# Designing a minibinder for a START domain-containing protein from Darwinula stevensoni

Target sequence: MRILLSLTGPQLMDEKYKHEGERAQEKFRFNLERKDWVLEKDCPEEGITIKSAYDKETKDYFLYTVATMDFESEWLNQDLLEHTLDVTAEWSSDCKDFTVVQRWPADLFVLAHQVFEKRALGISATRDVVYLMQGRIEGDRRSSVMFSTEWPGLEPTKKMVRGTVNKGSGLVLFPDPERRSTRTLMHWMASTDMKIPFLPKGILVPVYAMACRQYILDLRRYQVTRWMEHLDALRG

Starting binder sequence: EEEEITDEDIIDILDILLFIANYVFGGYSPIAKPVKDIYNDEDLDLKEKLKKVLDALEEDFPSVEELRENIKEYLE

Predicted starting complex, target first:
Amino acid sequence: MRILLSLTGPQLMDEKYKHEGERAQEKFRFNLERKDWVLEKDCPEEGITIKSAYDKETKDYFLYTVATMDFESEWLNQDLLEHTLDVTAEWSSDCKDFTVVQRWPADLFVLAHQVFEKRALGISATRDVVYLMQGRIEGDRRSSVMFSTEWPGLEPTKKMVRGTVNKGSGLVLFPDPERRSTRTLMHWMASTDMKIPFLPKGILVPVYAMACRQYILDLRRYQVTRWMEHLDALRG
Amino acid sequence: EEEEITDEDIIDILDILLFIANYVFGGYSPIAKPVKDIYNDEDLDLKEKLKKVLDALEEDFPSVEELRENIKEYLE
Repeated sequence: MRILLSLTGPQLMDEKYKHEGERAQEKFRFNLERKDWVLEKDCPEEGITIKSAYDKETKDYFLYTVATMDFESEWLNQDLLEHTLDVTAEWSSDCKDFTVVQRWPADLFVLAHQVFEKRALGISATRDVVYLMQGRIEGDRRSSVMFSTEWPGLEPTKKMVRGTVNKGSGLVLFPDPERRSTRTLMHWMASTDMKIPFLPKGILVPVYAMACRQYILDLRRYQVTRWMEHLDALRG
Repeated sequence: EEEEITDEDIIDILDILLFIANYVFGGYSPIAKPVKDIYNDEDLDLKEKLKKVLDALEEDFPSVEELRENIKEYLE
């Protein structure tokens, strides 16, 4: 009887992945507080700053992008996790295909499969990633962490090289204190191992910095259309 | 099982180094010009292109020595 109610109730995330998510959240918080960021690119006219840090535990680099977004933080957070996420391949120039495989609304989890555009980095073999996103709401702070995991049914294939989204990747949105109702500071930590054999991780940092900037520009452009659609719907 | 360096691995490395030289540092920069010339030289085979590109970038990238070590068997 009890088991049947569990089978028909809200879908819940397995405790294994919740524990992985908590470790990812801890690493993300560590990254927000770390002091060893090195400036890679400063784009003040675009409101974008990109830094990097080598992480000894991960043995890879994190890219830390801070960008202003001309949208209220709550709307922005919801849009990033819902429609804008679903159609990532339509707006992101680095994304060939993107699939939200499954959502767990009660646990704020999303499982995604992303295939990268081959020509974006000049890599001969197509790369993909499978990762979980875990959302968290803490007061007016909205965050999502991202991390790769092994998922039955989404195993690597011979057609593509399986990359890894490293724990500590994620984003957090802070209302801009000067314009709380219309502007958000997005803090985005990105670390993805593209599995390029023999290439030292540090060589890729400038490449990733340029990709991070382009991602923000693509996102902003798309979110203007989303905001306009939102306003049109309200006018009814 | 064993780490064999393929031509495909080297092509990926060269493409990334060219990308960095052209688009990160500027396509007309003193970093990019020699790399682009080497990459486009039809008289050079893949190994020779790699050696020359690494030489051209040695002063500009601290990671070049690590890359040479990682692929030393291919360079020999």

All structures and binding effects described here are computed predictions, not measurements.

## 1. Asp15→Ser/Phe19→Leu

In the binder's first helix, Asp15 grazed the target's Gly122, and Phe19 rested against the target's Val207. The variant ranked about level with the starting design, which was kept. Ser15 hydrogen-bonded to the Gly122 backbone and Leu19 reached Leu121 as well as Val207, while binder Val24 lost the target's Met210. These gains and losses may have offset each other.

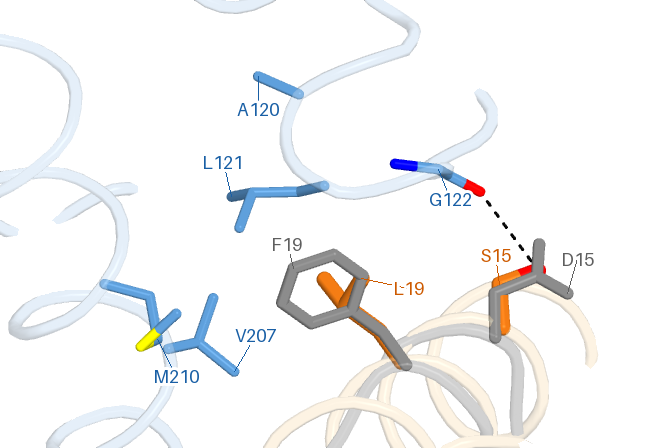
Asp15→Ser and Phe19→Leu near Leu121, Gly122 and Val207, with old side chains in gray, new ones in orange and target residues in blue. Here and below, any dashes link polar atoms that lie close in one sampled model; the text goes by what most predictions agree on, which may be fewer bonds.

## 2. Glu66→Asp/Leu67→Lys

Both positions lie in the binder's fourth helix, where Glu66 touched the target's Pro200 and Leu67 nestled against Leu199, Pro200 and Ile203. This variant ranked far worse, and its position on the target could not be predicted reliably. Placing a charged lysine against a nonpolar patch is a plausible cause, although the shorter Asp66 may have contributed.

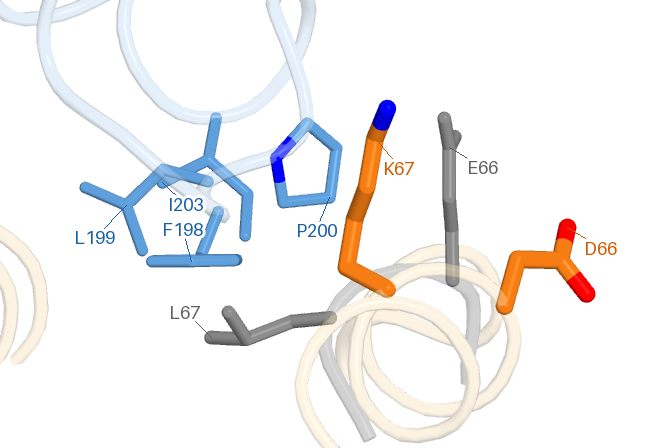
Glu66→Asp and Leu67→Lys beside the target's Leu199, Pro200 and Ile203.

## 3. Asp12→Glu/Ser63→Ala

Binder Asp12, in the first helix, touched the target's Ile123 and hydrogen-bonded to Ser124, including its backbone. Ser63, in the fourth helix, lay against the target's Pro200 and Ile203. The variant ranked better and became the best design so far, with both mutations carried forward.

Glu12 formed a salt bridge with the target's Arg127 and leaned on Ile196, while Ala63 only skimmed Ile203. Binder Phe19 also gained contact with Gly122, and Phe61 with Ile203. Glutamate's extra methylene probably brought the charge within reach of the arginine, but neither mutation was tested alone, so the credit cannot be divided.

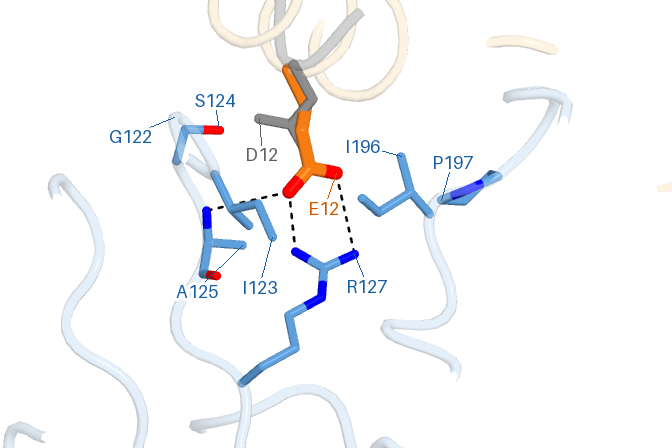
Asp12→Glu among the target's Ile123, Ser124, Arg127 and Ile196.

## 4. Ile20→Tyr

Ile20, in the binder's first helix, sat against the target's Val207. With tyrosine there, the design was expected to be a much weaker binder. Tyr20 touched Pro206 as well as Val207, but binder Phe19 lost Met210, and Val24 lost both Val207 and Met210. The bulky ring probably held its neighbors away from the target helix.

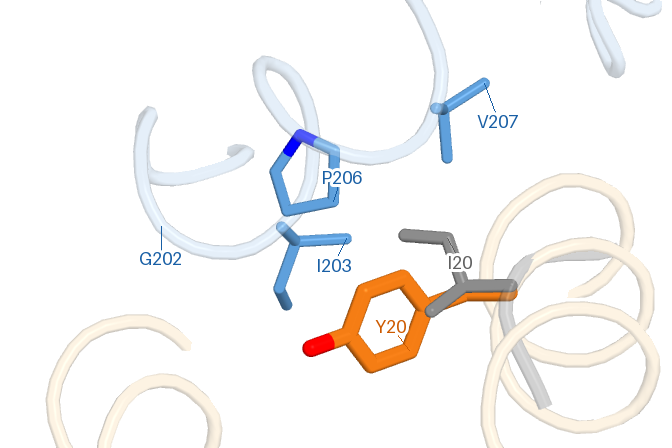
Ile20→Tyr next to the target's Ile203, Pro206 and Val207.

## 5. Tyr23→Glu

Further along the first helix, binder Tyr23 made only glancing contact with the target's Met210. Glutamate ranked better, and this variant, now carrying Glu12, Ala63 and Glu23, became the best design so far. Glu23 touched Met210 just as lightly, so the contacts do not explain the gain. A charged, helix-friendly residue may simply suit this peripheral position better than a little-used aromatic ring.

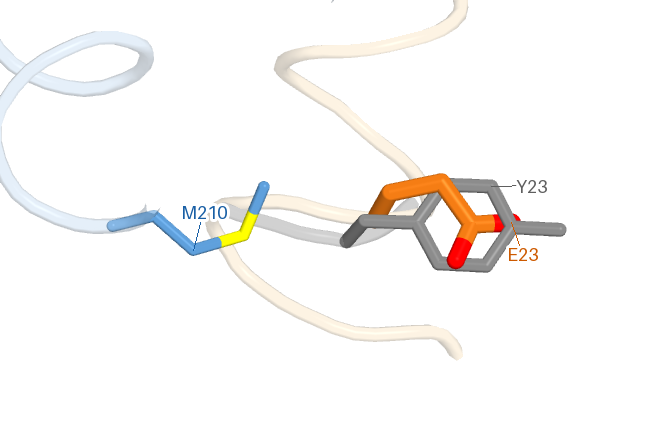
Tyr23→Glu near the target's Met210.

## 6. Glu3→Met/Phe19→Leu

Glu3, in the binder's N-terminal loop, touched the target's Phe198. Phe19 by now spanned Ala120, Leu121, Gly122, Val207 and Met210. The variant ranked worse than the best design so far. Met3 stayed on Phe198, but Leu19 kept only Leu121 and Val207, and binder Val24 slipped off Val207 and Met210. Leucine probably could not cover the broader surface that the ring had come to occupy, though the two mutations were not separated.

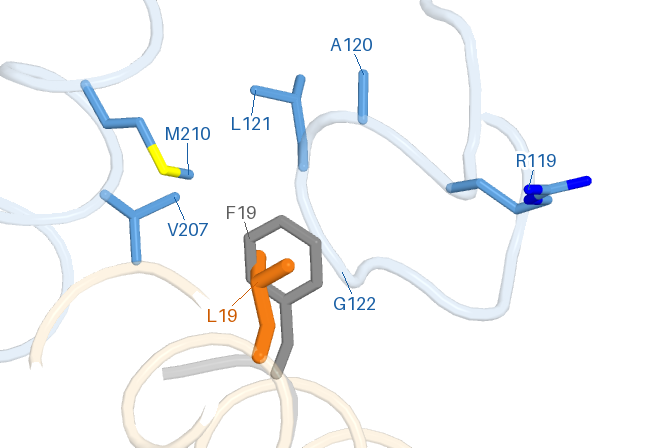
Phe19→Leu facing the target's Ala120, Leu121, Gly122, Val207 and Met210.

## 7. Glu12→Phe

Binder Glu12 paired with the target's Arg127 and rested on Ile196. Substituting phenylalanine made the design rank far worse. The ring contacted Ile123, Ser124 and Ile196, but the salt bridge was gone, and binder Phe19 lost Ala120 and Gly122. Added nonpolar contact apparently could not replace an acidic group at this partly polar site.

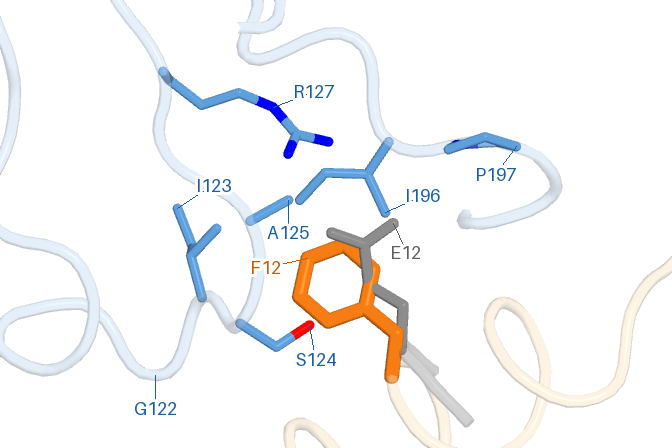
Glu12→Phe beside the target's Ile123, Ser124, Arg127 and Ile196.

## 8. Asp9→His

Early in the first helix, binder Asp9 lay against the target's Pro197 and Phe198. The ranking was essentially unchanged with histidine, and Asp9 was retained. His9 touched the same residues, suggesting that this contact does not depend on a negative charge.

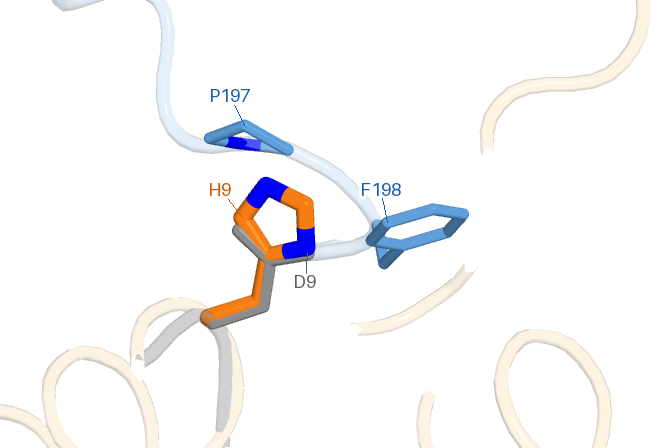
Asp9→His against the target's Pro197 and Phe198.

## 9. Ile20→Tyr

Binder Ile20, still resting on the target's Val207, was replaced again, this time with Glu23 present. The variant ranked far worse. As before, Tyr20 reached Pro206 and Val207 while Phe19 lost Met210 and Val24 lost Val207 and Met210. Removing the nearby ring at position 23 evidently had not made room for one here.

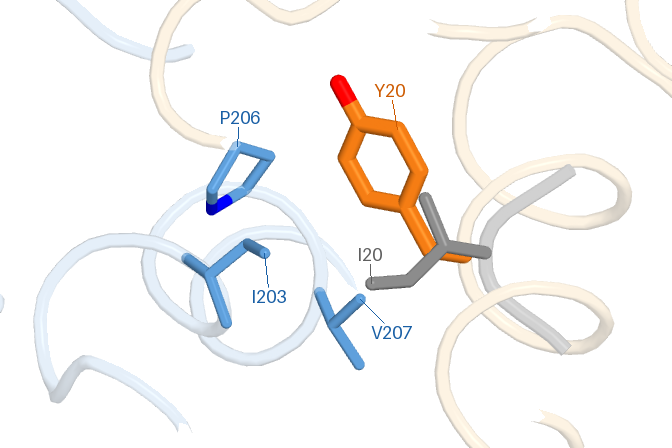
Ile20→Tyr alongside the target's Ile203, Pro206 and Val207.

## 10. Phe19→Leu/Leu67→Phe

Binder Phe19 bridged the target's Ala120–Gly122 stretch and its Val207 and Met210, while Leu67 sat on Leu199 and Pro200. Exchanging the two residue types was expected to give a much weaker binder. Leu19 lost Ala120 and Gly122, and binder Val24 lost Val207 and Met210. Phe67 added Phe198 and Ile203, and Glu12 gained backbone hydrogen bonds to Ser124 and Ala125. The new contacts may reflect a shifted, poorer fit, to which either mutation could have contributed.

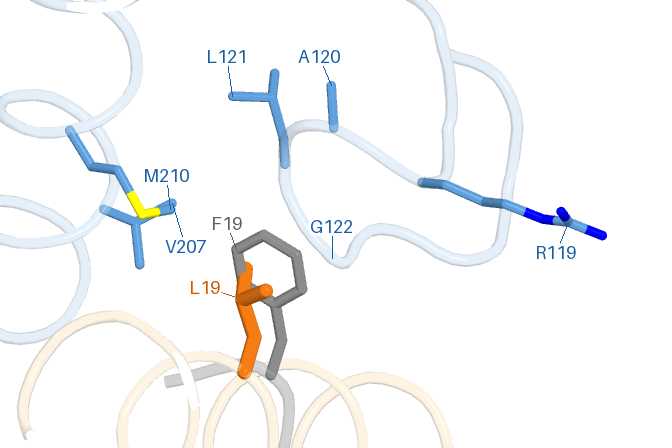
Phe19→Leu near the target's Ala120, Leu121, Gly122, Val207 and Met210.

## 11. Ile5→Met

Ile5, in the binder's N-terminal loop, leaned on the target's Phe198. Methionine ranked about the same and was not carried forward. Met5 preserved that contact, and binder Ile16 picked up the target's Leu204. The loop seems able to present either hydrophobic side chain to the ring.

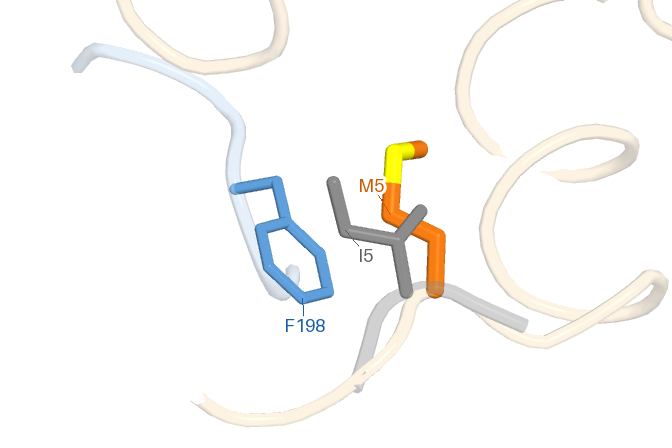
Ile5→Met beside the target's Phe198.

## 12. Leu67→Phe

Here binder Leu67, which touched the target's Leu199 and Pro200, was mutated alone. The result ranked far worse. Phe67 added Phe198, but in the first helix Asp9 lost Pro197, Glu12 lost Ile196 and Phe19 lost Ala120. The larger side chain probably disturbed how the binder sat on the target. This mutation alone could account for the drop in variant 10.

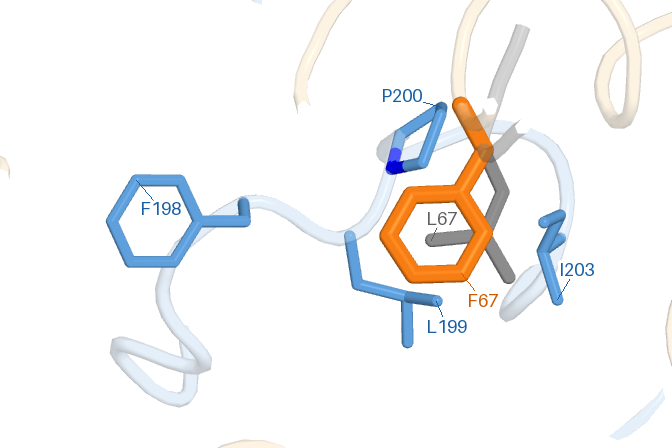
Leu67→Phe against the target's Phe198, Leu199, Pro200 and Ile203.

## 13. Ile20→Tyr/Lys36→Val

This variant changed binder Ile20, which met the target's Val207, together with Lys36, a second-helix residue with no lasting target contact. It was expected to be a much weaker binder. Tyr20 again touched Pro206 and Val207, Val36 stayed clear of the target, and binder Phe61 lost Ile203 and Pro206. Tyrosine is the likely cause, since it had done comparable harm alone.

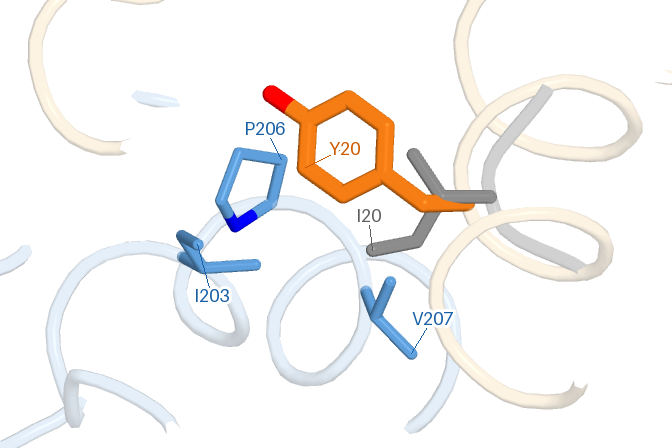
Ile20→Tyr by the target's Ile203, Pro206 and Val207.

## 14. Phe19→Leu/Val53→Gln

Binder Phe19 covered the target's Ala120–Gly122, Val207 and Met210, whereas Val53, in the third helix, had no consistent contact with the target. The pair of mutations ranked far worse. Leu19 held only Leu121 and Val207, and binder Val24 again lost Val207 and Met210. Gln53 did not engage the target either. A polar residue there might have unsettled the binder's own fold, but its effect was not isolated.

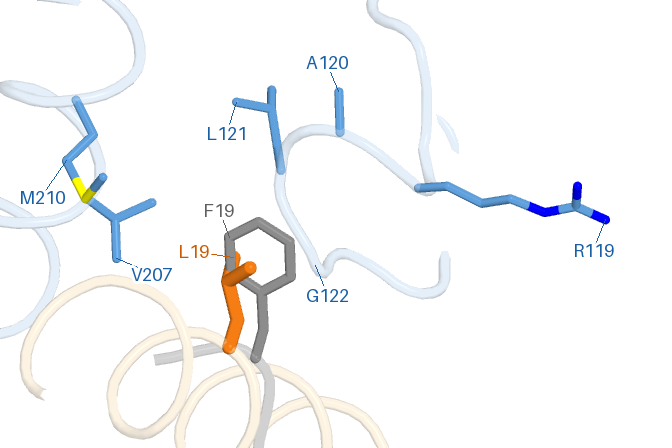
Phe19→Leu opposite the target's Ala120, Leu121, Gly122, Val207 and Met210.

## 15. Val64→Phe

Val64, in the binder's fourth helix, just brushed the target's Ile203. Phenylalanine ranked worse. Phe64 made fuller contact with Ile203, but binder Phe61 lost both Ile203 and Pro206. The new ring appears to have displaced one that was already well placed.

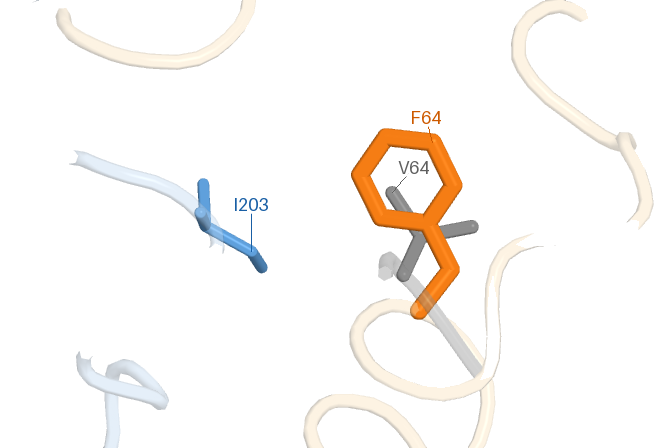
Val64→Phe next to the target's Ile203.

## 16. Glu4→Ile

Binder Glu4, in the N-terminal loop, had only marginal contact with the target's Phe198. Isoleucine left the ranking about where it was, and Glu4 stayed. Ile4 remained equally peripheral, so its hydrophobic side chain probably had little to bury itself against.

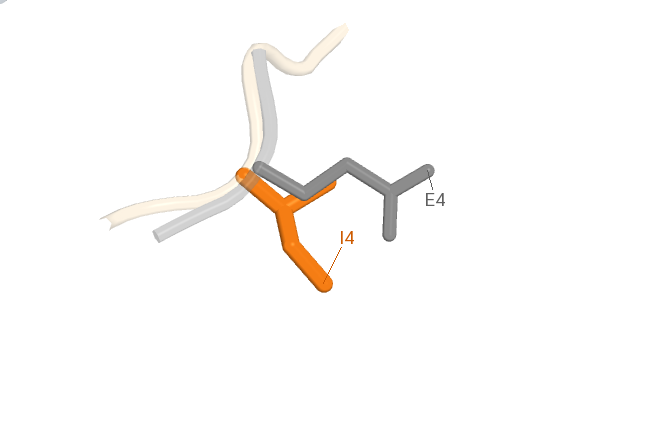
Glu4→Ile, with no target residue near enough to be drawn.

## 17. Val24→Leu

Val24, in the binder's first helix, fitted against the target's Pro206, Val207 and Met210. The leucine variant was expected to be a weaker binder. Leu24 kept only Pro206, while binder Phe19 lost Met210 and Phe61 lost Pro206. Even one extra carbon, with its different branching, seems to have spoiled a close fit.

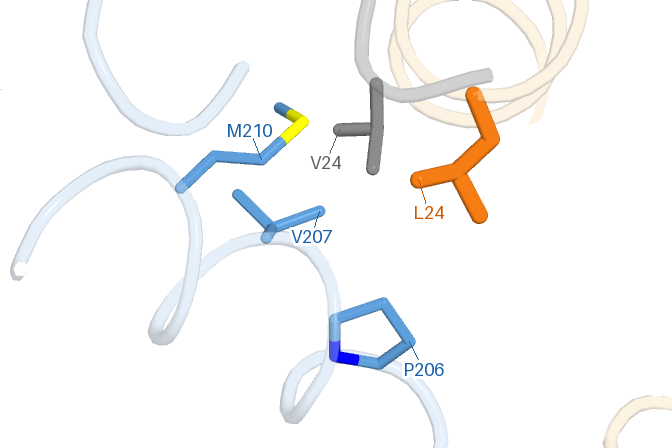
Val24→Leu facing the target's Pro206, Val207 and Met210.

## 18. Glu3→Met/Glu4→Lys

In the binder's N-terminal loop, Glu3 rested on the target's Phe198 and Glu4 grazed it. The variant ranked about the same and was not adopted. Met3 and Lys4 both touched Phe198 only lightly, suggesting that charge matters little here. The tolerance of Met3 also points to Leu19 as the likelier liability in variant 6.

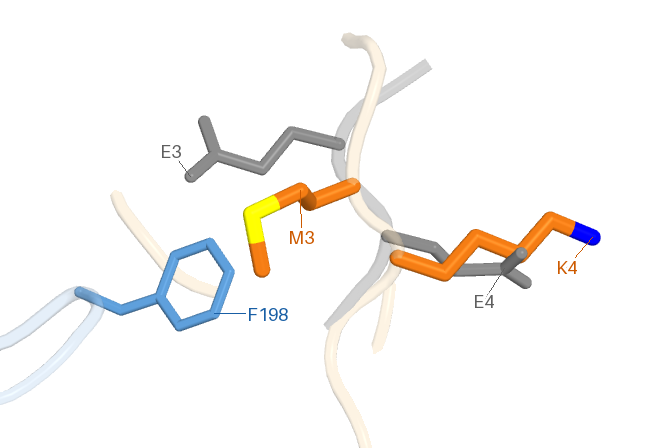
Glu3→Met and Glu4→Lys near the target's Phe198.

## The final design and what this target wants

The best design overall was variant 5, carrying Asp12→Glu/Tyr23→Glu/Ser63→Ala. It ranked far better than the starting design, and its interface was predicted with confidence.

Final binder sequence: EEEEITDEDIIEILDILLFIANEVFGGYSPIAKPVKDIYNDEDLDLKEKLKKVLDALEEDFPAVEELRENIKEYLE

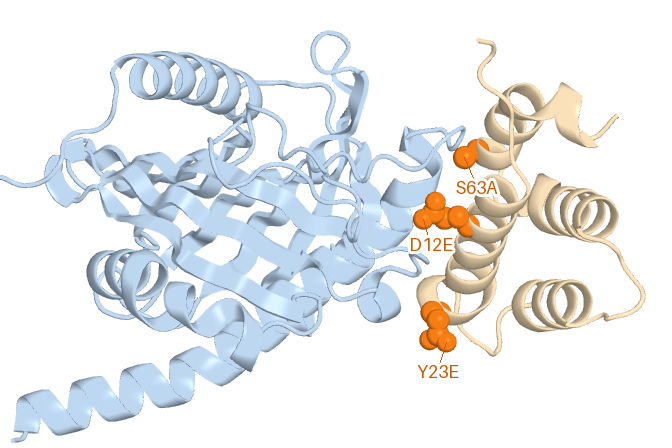
The final complex, with the target in pale blue, the binder in pale orange and the side chains changed from the start as orange spheres.

The predictions favor a closely fitted, largely hydrophobic interface with an acidic anchor. That anchor is binder Glu12, long enough to pair with the target's Arg127 while lying on Ile196. Glutamate was also preferred to tyrosine at peripheral position 23. Ala63 arrived together with Glu12, so its own value is unknown.

Along the target's Ile203–Met210 helix, the predictions favor a broad aromatic ring at binder position 19 and compact, branched side chains at 20 and 24, namely isoleucine and valine. Leu19 was tolerated only in the starting design, alongside Ser15. Binder Phe61 covers Ile203 and Pro206 and appears to need a small neighbor such as Val64.

On the target's Ile196–Pro200 loop, the predictions favor leucine at binder position 67. Binder Ile13, Ile16 and Ile71 add nonpolar contact and Asn70 hydrogen-bonds to the Phe198 backbone, though none of these was varied. Positions 3, 4, 5 and 9 accepted the substitutions tried without any clear gain.

The changes to avoid are extra bulk at binder positions 20, 24, 64 and 67, a ring in place of the acid at 12, and probably leucine at 19 or a charge at 67. Larger side chains often gained a local contact while their neighbors lost theirs, so the predictions favor preserving the fit of the whole surface.